# Nanobody variants against the outer membrane usher protein FimD

Target, FimD: MRAIITVKRGDRPVPFGSVVREVQSGVTSMAGDDGQIYLSGLPLKGNLLIQWGDGKGSQCRANYSLPEESLKQAVVMATATCS

Starting nanobody, numbered sequentially along the chain: AVQLQASGGGFVQPGGSLRLSCAASGFTDGNFVMGWFRQAPGKEREFVSAINWEYGIKYYADSVKGRFTISRDNSKNTVYLQMNSLRAEDTATYYCARARVDLIMRFVRGGDGAVWGQGTQVTVSS

Here is the predicted structure of the unmutated complex.
Amino acid sequence: MRAIITVKRGDRPVPFGSVVREVQSGVTSMAGDDGQIYLSGLPLKGNLLIQWGDGKGSQCRANYSLPEESLKQAVVMATATCS
Amino acid sequence: AVQLQASGGGFVQPGGSLRLSCAASGFTDGNFVMGWFRQAPGKEREFVSAINWEYGIKYYADSVKGRFTISRDNSKNTVYLQMNSLRAEDTATYYCARARVDLIMRFVRGGDGAVWGQGTQVTVSS
């Protein structure tokens, strides 16, 4: 499954260039402008680890859950909150 | 084979603007990232900007964020780099590059897996 997930920390997007990893599948990507993350090979539900430095102050986690209809779409647009 | 044609370089004064173009020809398949690197004399090549072709997600190096804007024209298979508020340190040969979207991290860090175009010179000097 392919998705574009826009991820925010509070009111701000995750930092541009953040390393993104979905924990279960091991899929990786990078955050673009405005917190937009393109991911392919995702499960419908998962947890993103987003890192822009070393240590806990430079990372956050975002859970996502996509409807089953997402399997029929070429790409799914979603949002998530990173904390 | 994909071939990349970069153009739009030139001489400008500090504070000026230039627009670079990179046209792709050959087979295009799937989603890819396409963008720009630059290399000044005596320095390592560095990432400048890229765009996810299919969905328009943009990527910028910290040194150019807010001054440069990347865009694409799907009908012309062309990527543009609008460079505003140019500074002397932007002087470099600018290279267009393209890679598979799943290589985005390797691409940004060093251009691994990329197809490269010819360079175009940008010179910013008073």
């Amino acid at each position: 499954m392919r998705a574009i997930i826009t991820v925010k920390r509070g009111d701000r997007p995750v930092p541009f260039g953040s390393v993104v990893r979905e924990v279960q599948s091991g899929v990786t990507s990078m955050a673009g402008d405005d917190g937009q993350i393109y991911l392919s090979g995702l499960p419908l539900k998962g947890n993103l680890l987003i890192q822009w430095g070393d240590g806990k102050g430079s990372q956050c986690r975002a859970n996502y859950s996509l409807p089953e209809e997402s399997l029929k779409q070429a790409v799914v647009m979603a949002t998530a909150t990173c904390s | 084979a994909v071939q990349l044609q970069a153009s739009g370089g030139g001489f400008v004064q500090p504070g000026g603007s230039l627009r670079l173009s990179c046209a792709a020809s050959g087979f295009t398949d799937g989603n890819f990232v396409m963008g720009w690197f630059r290399q000044a004399p005596g320095k390592e090549r560095e990432f400048v900007s890229a765009i996810n072709w299919e969905y328009g997600i943009k990527y910028y190096a910290d040194s150019v964020k807010g001054r440069f804007t990347i865009s694409r024209d799907n009908s012309k298979n062309t990527v543009y780099l609008q460079m505003n508020s140019l500074r002397a340190e932007d002087t470099a040969t600018y290279y267009c590059a393209r890679a598979r979207v799943d290589l985005i991290m390797r691409f940004v860090r060093g251009g691994d897996g990329a197809v490269w175009g010819q360079g175009t010179q940008v010179t910013v000097s008073s």

All structures and binding effects described here are computed predictions, not experimental measurements.

## Design 1

Nanobody methionine 105 changes to valine. In CDR3, the methionine lies against target Val19, Thr28, Ser29 and Met30. The change is predicted to be highly advantageous and is carried forward. Val105 keeps all these partners except Thr28, while nanobody Ile104 reaches Ser29 and Lys58 adds a hydrogen bond to target Asp33. A shorter, less flexible side chain may seat the loop better.

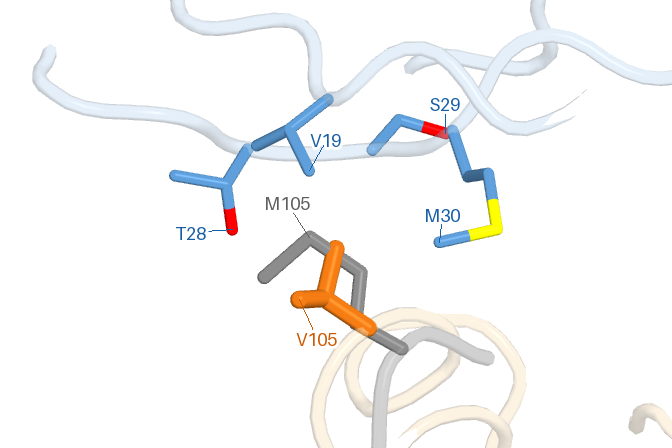
Methionine 105 to valine (old side chain gray, new orange), with target Val19, Thr28, Ser29 and Met30 in blue. Throughout, dashed lines are the polar contacts of just the one model drawn; the text goes by what most predictions agree on, which may be fewer bonds.

## Design 2

The nanobody changes are tyrosine 55 to asparagine, tyrosine 59 to glutamine and isoleucine 104 to leucine. In CDR2, Tyr55 touches target Ile4, Tyr38 and Val75, and Tyr59 covers Met30, Ala31 and Gly32; Ile104 meets Ser29 and Met30. The design ranks far worse than the best design so far. It has no reliable bound structure, possibly because aromatic packing is lost.

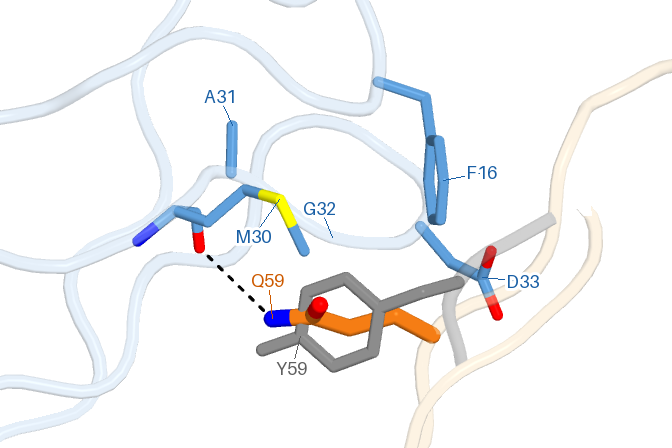
Tyrosine 59 to glutamine, with target Met30, Ala31 and Gly32.

## Design 3

Nanobody tyrosine 59, over target Met30 to Gly32, changes to valine alone. The predicted effect is severely damaging. No dependable complex emerges, suggesting that a small hydrophobic group cannot replace the phenol ring on this strand.

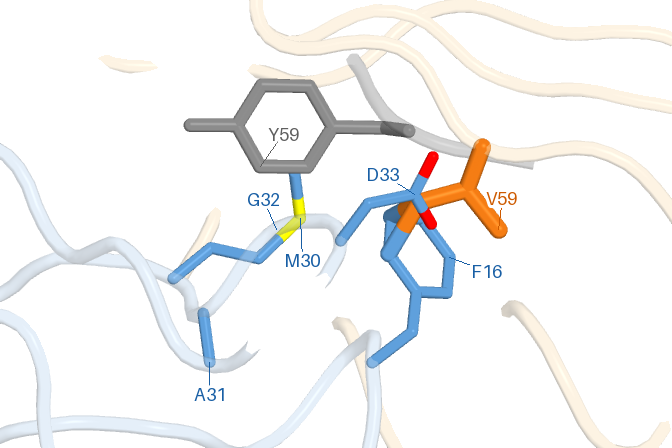
Tyrosine 59 to valine, with target Phe16 and Met30 to Asp33.

## Design 4

Nanobody isoleucine 57 changes to valine and tyrosine 59 to phenylalanine. Ile57 contacts target Ile4, Gly32, Gln36 and Tyr38, beside the patch under Tyr59. A much weaker binder is expected. Its placement is uncertain, and the missing methyl, the missing hydroxyl or both could be responsible.

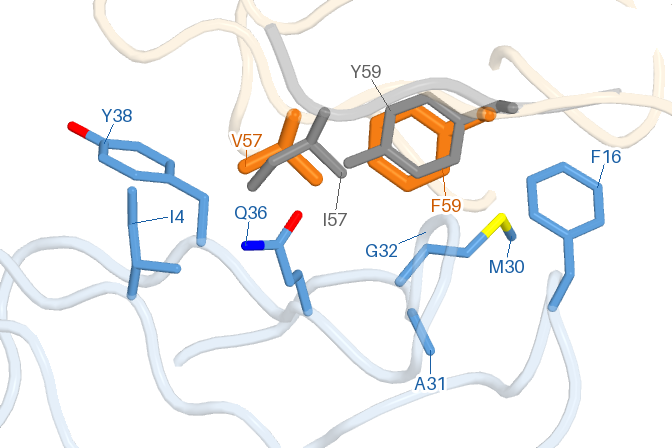
Isoleucine 57 to valine and tyrosine 59 to phenylalanine, with target Ile4, Met30, Gly32 and Tyr38.

## Design 5

This design combines lysine 58 to serine, tyrosine 59 to tryptophan and arginine 109 to valine. Nanobody Lys58 makes backbone hydrogen bonds with target Asp33, Tyr59 covers Met30 to Gly32, and Arg109 grazes Val19. The combination is predicted to be strongly deleterious. Its contacts cannot be assigned reliably; tryptophan may fit poorly, but its effect is not isolated.

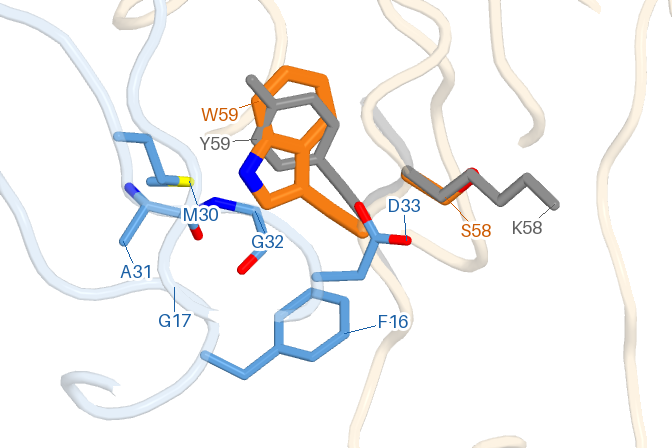
Tyrosine 59 to tryptophan and lysine 58 to serine, overlaid on the earlier complex near target Phe16 and Met30 to Asp33.

## Design 6

In CDR2, glutamate 54 changes to tyrosine, tyrosine 55 to valine and isoleucine 57 to valine. Glu54 brushes target Arg2, while the other two share Ile4 and Tyr38. The result ranks far worse. Tyr54 meets target Arg2 and Val75 and Val55 retains the tyrosine's partners, but Val57 loses Gly32 and Tyr38. Framework contacts with target Phe16 also disappear, and either loss may contribute.

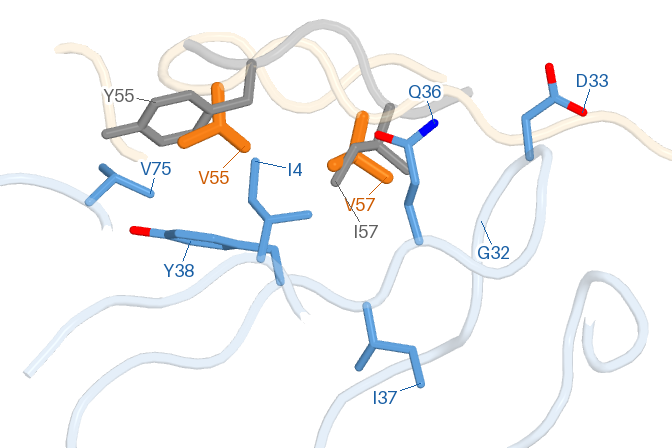
Isoleucine 57 to valine and tyrosine 55 to valine, with target Ile4, Gln36, Tyr38 and Val75.

## Design 7

Nanobody asparagine 31 and tyrosine 55 both change to tryptophan, and tyrosine 59 to valine. Asn31 in CDR1 skims target Tyr38, Tyr55 rests against it, and Tyr59 covers Met30 to Gly32. This is expected to be a far weaker binder. No credible binding mode results, as in design 3, so Val59 alone could explain the outcome.

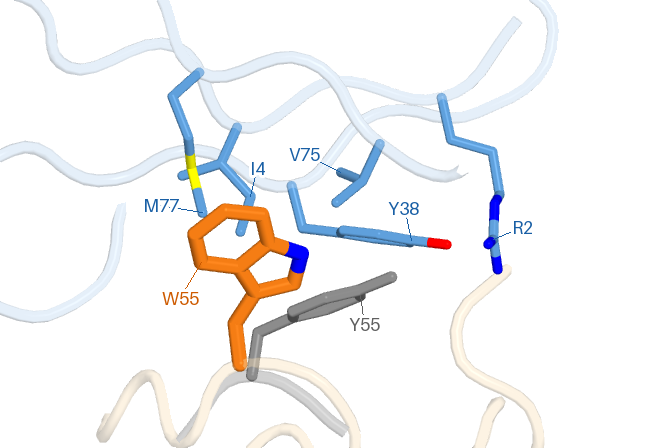
Tyrosine 55 to tryptophan, overlaid on the earlier complex near target Ile4, Tyr38 and Val75.

## Design 8

In CDR2, asparagine 52, in marginal contact with target Tyr38, changes to serine. The change is predicted to be very damaging. Ser52 has no persistent partner, and nanobody Lys58 loses a hydrogen bond to target Asp33. These small differences do not fully explain so large an effect.

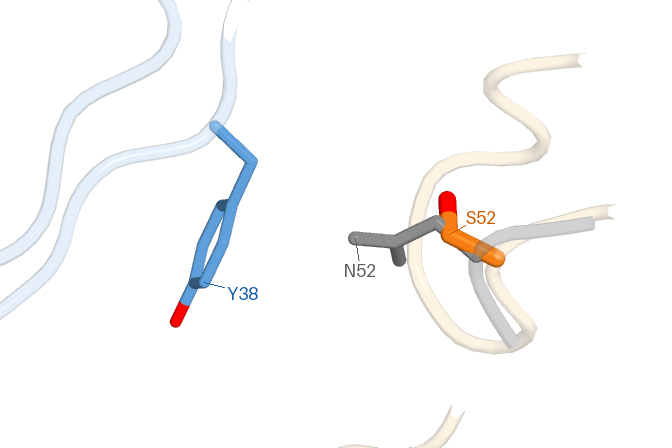
Asparagine 52 to serine, with target Tyr38.

## Design 9

Nanobody glutamate 54 changes to leucine and valine 101 to alanine. Glu54 lightly touches target Arg2, and Val101 in CDR3 leans on Tyr38. The pair is predicted to be beneficial and is carried forward. Ala101 still meets target Tyr38, Leu54 has no stable contact, and nanobody Val105 loses Val19. The contacts leave the gain unexplained.

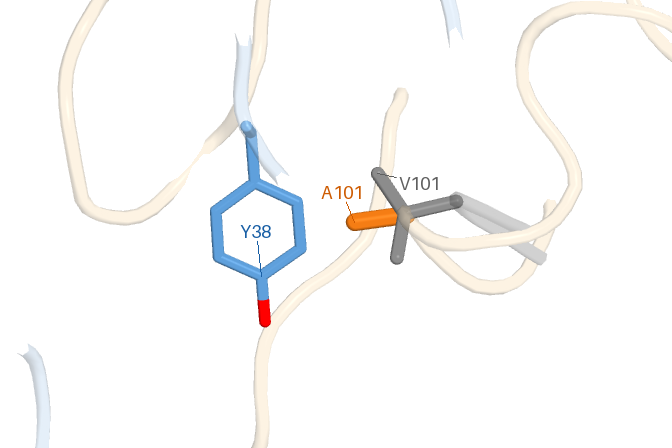
Valine 101 to alanine, with target Tyr38.

## Design 10

Nanobody tyrosine 59, still over target Met30 to Gly32, changes to serine. The design ranks far worse than the best design so far. It cannot be positioned with confidence, which suggests that a hydroxyl without the ring is insufficient.

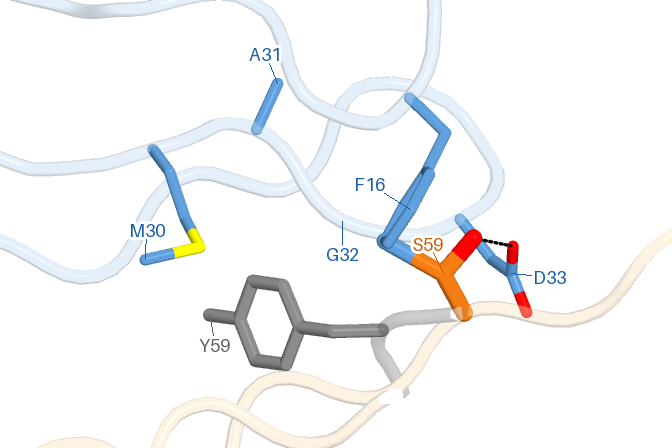
Tyrosine 59 to serine, with target Met30, Ala31 and Gly32.

## Design 11

The nanobody changes are isoleucine 57 to valine and valine 105 to threonine. Ile57 touches target Ile4, Gly32, Gln36 and Tyr38, and Val105 touches Ser29. Together they are predicted to be highly deleterious. The bound arrangement is unresolved; reduced bulk at 57 or added polarity at 105 may be the cause.

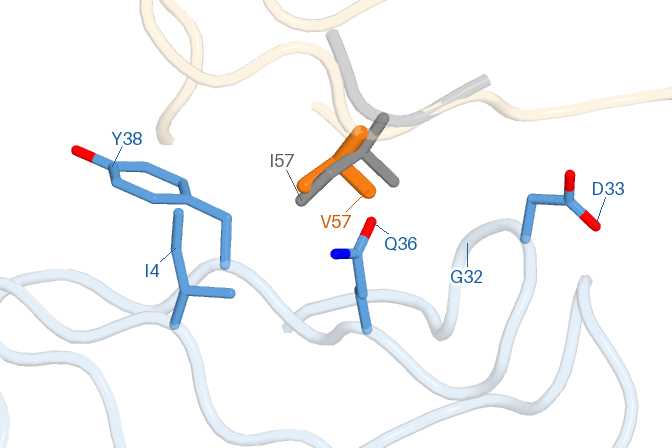
Isoleucine 57 to valine, with target Ile4, Gly32, Gln36 and Tyr38.

## Design 12

Nanobody asparagine 31 changes to aspartate, tyrosine 55 to valine and aspartate 112 to glutamate. Asn31 grazes target Tyr38, Tyr55 contacts Ile4, Tyr38 and Val75, and Asp112 has no lasting partner. The design ranks better and becomes the best design so far.

Asp31 forms a salt bridge with target Arg2 and a hydrogen bond to Tyr38, Val55 preserves the hydrophobic contacts, and Glu112 stays unengaged. Target Asp33 trades its hydrogen bonds with nanobody Lys58 for a salt bridge with Lys65. Closer engagement around target Tyr38 may help, although no single change can be credited.

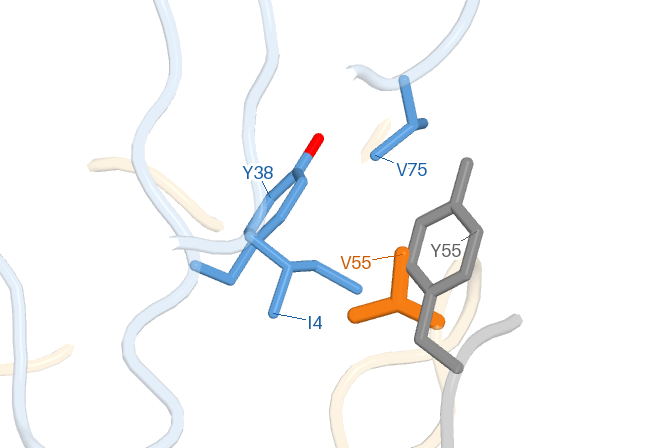
Tyrosine 55 to valine, with target Ile4, Tyr38 and Val75.

## Design 13

Nanobody isoleucine 57 changes to valine and valine 105 to isoleucine. Ile57 now touches target Ile4, Gln36 and Tyr38, and Val105 touches Val19 and Ser29. A weaker binder is expected. Ile105 exchanges Val19 for Met30, and Val57 loses Tyr38. Every design with Val57 ranks worse, suggesting that valine is too short here, though it is never tested alone.

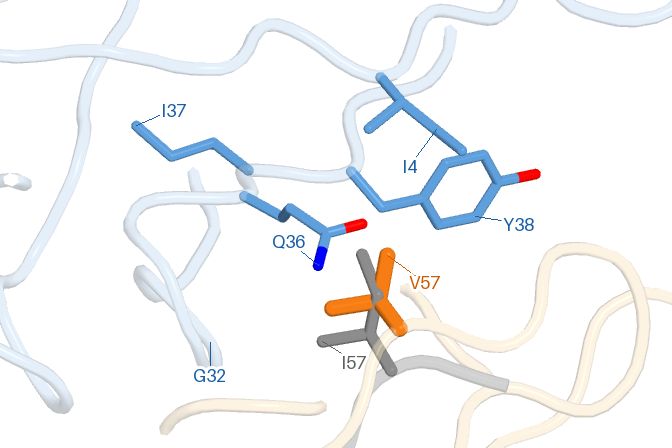
Isoleucine 57 to valine, with target Ile4, Gln36 and Tyr38.

## Design 14

Nanobody aspartate 31, which engages target Arg2 and Tyr38, reverts to asparagine. The change is predicted to be neutral and is not kept. Asn31 retains the hydrogen bond to Tyr38, while nanobody Asp29 takes over the salt bridge with Arg2, plausibly compensating for the lost charge.

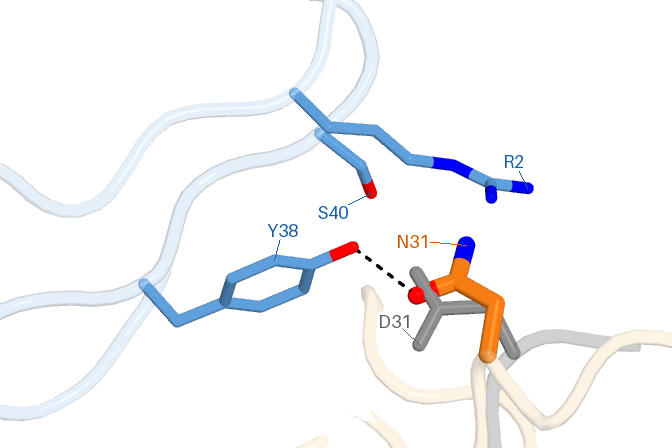
Aspartate 31 to asparagine, with target Arg2, Tyr38 and Ser40.

## Design 15

In CDR1, glycine 30, which has no consistent target contact, changes to aspartate. This is predicted to be tolerated, with no clear gain, and is not kept. Asp30 only brushes target Arg2, probably adding little because nanobody Asp31 already pairs with that charge.

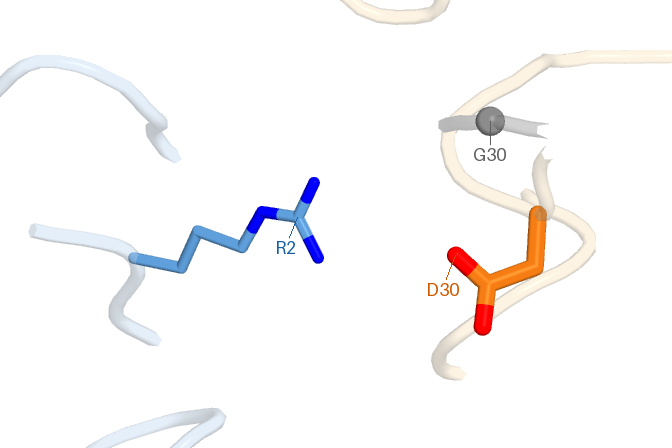
Glycine 30 to aspartate, with target Arg2.

## Design 16

This design combines asparagine 52 to tyrosine, aspartate 102 to asparagine and isoleucine 104 to histidine. Nanobody Asn52 rests on target Tyr38, Asp102 skims Thr28 and Ser40, and Ile104 meets Ser29. It ranks far worse. Tyr52 adds a hydrogen bond to target Ser29, Asn102 disengages, and His104 shifts to Met30. Nanobody Ile57 loses Gln36 and Val105 loses Val19, so disturbed packing may outweigh the new bonding.

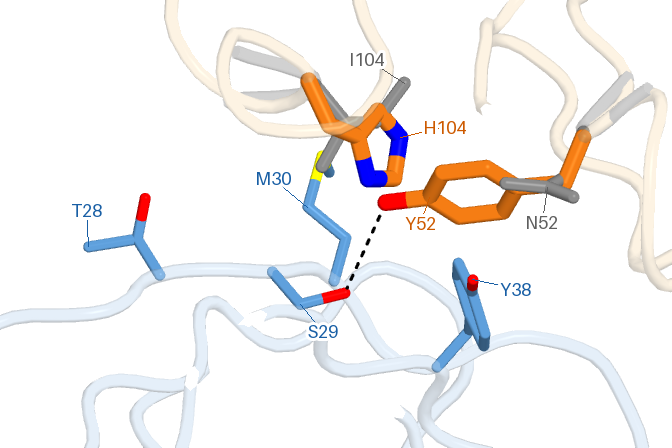
Isoleucine 104 to histidine and asparagine 52 to tyrosine, with target Ser29, Met30 and Tyr38.

## Design 17

Nanobody leucine 54 changes to tyrosine, aspartate 102 to glutamate and valine 105 to proline. Leu54 contacts target Arg2, Asp102 grazes Thr28 and Ser40, and Val105 meets Val19 and Ser29. The set is predicted to be deleterious. Yet Tyr54 adds target Tyr38 and Val75, and Glu102 and Pro105 both engage Thr28. These contacts do not explain the decline, although proline might strain CDR3.

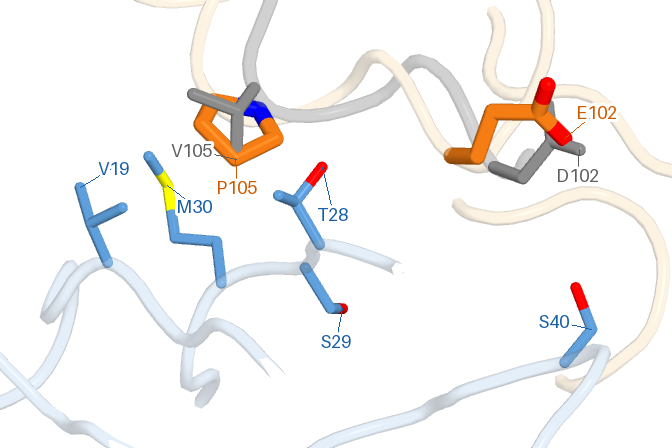
Valine 105 to proline and aspartate 102 to glutamate, with target Val19, Thr28, Ser29 and Ser40.

## Design 18

The nanobody changes are asparagine 52 to phenylalanine, valine 55 to isoleucine and aspartate 102 to glutamine. Asn52 touches target Tyr38, Val55 touches Ile4, Tyr38 and Val75, and Asp102 skims Thr28 and Ser40. The combination is predicted to be neutral and is not kept. Phe52 and Gln102 preserve the earlier contacts, while Ile55 loses Val75 and Ile57 loses Tyr38. A new hydrogen bond from nanobody Tyr59 to the target Met30 backbone may offset the losses.

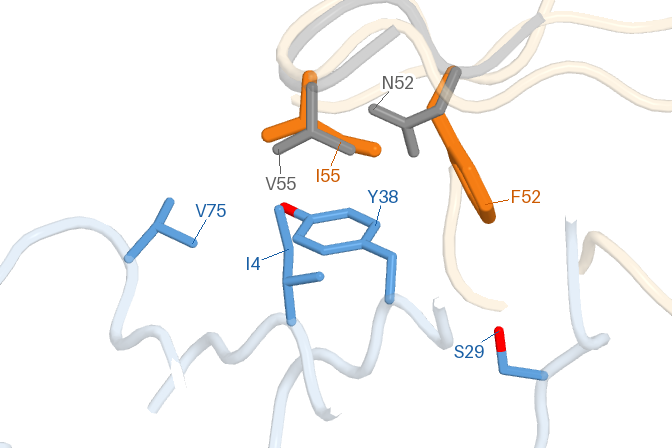
Valine 55 to isoleucine and asparagine 52 to phenylalanine, with target Ile4, Tyr38 and Val75.

## The best design and what the predictions favor

Design 12 is the best overall, ranking far better than the start with a confidently modelled interface. It carries Asp31, Leu54, Val55, Ala101, Val105 and Glu112.

Final sequence: AVQLQASGGGFVQPGGSLRLSCAASGFTDGDFVMGWFRQAPGKEREFVSAINWLVGIKYYADSVKGRFTISRDNSKNTVYLQMNSLRAEDTATYYCARARADLIVRFVRGGEGAVWGQGTQVTVSS

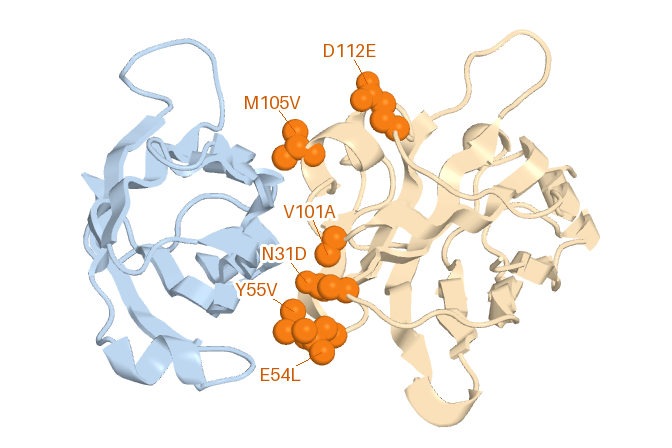
The final complex, with the target pale blue, the nanobody pale orange and side chains that differ from the start as orange spheres.

The predictions favor a binder that packs CDR2 and CDR3 against the FimD strands. In CDR2, they favor tyrosine at 59 over target Met30, and a hydrophobic residue at 55, where valine suffices, alongside isoleucine at 57 against target Ile4 and Tyr38. In CDR3, they favor compact valine at 105, which with Ile104 and Val108 covers target Val19, Ser29 and Met30. Around this core, either aspartate or asparagine at 31 can hydrogen-bond to target Tyr38, a CDR1 aspartate pairs with Arg2, and framework Tyr60 and Lys65 engage the target around Phe16 and Asp33.

The predictions argue most clearly against replacing nanobody Tyr59, and against serine at 52 or methionine at 105. Valine at 57, histidine at 104, and threonine, isoleucine or proline at 105 also appear unfavorable, although that evidence comes only from combined changes.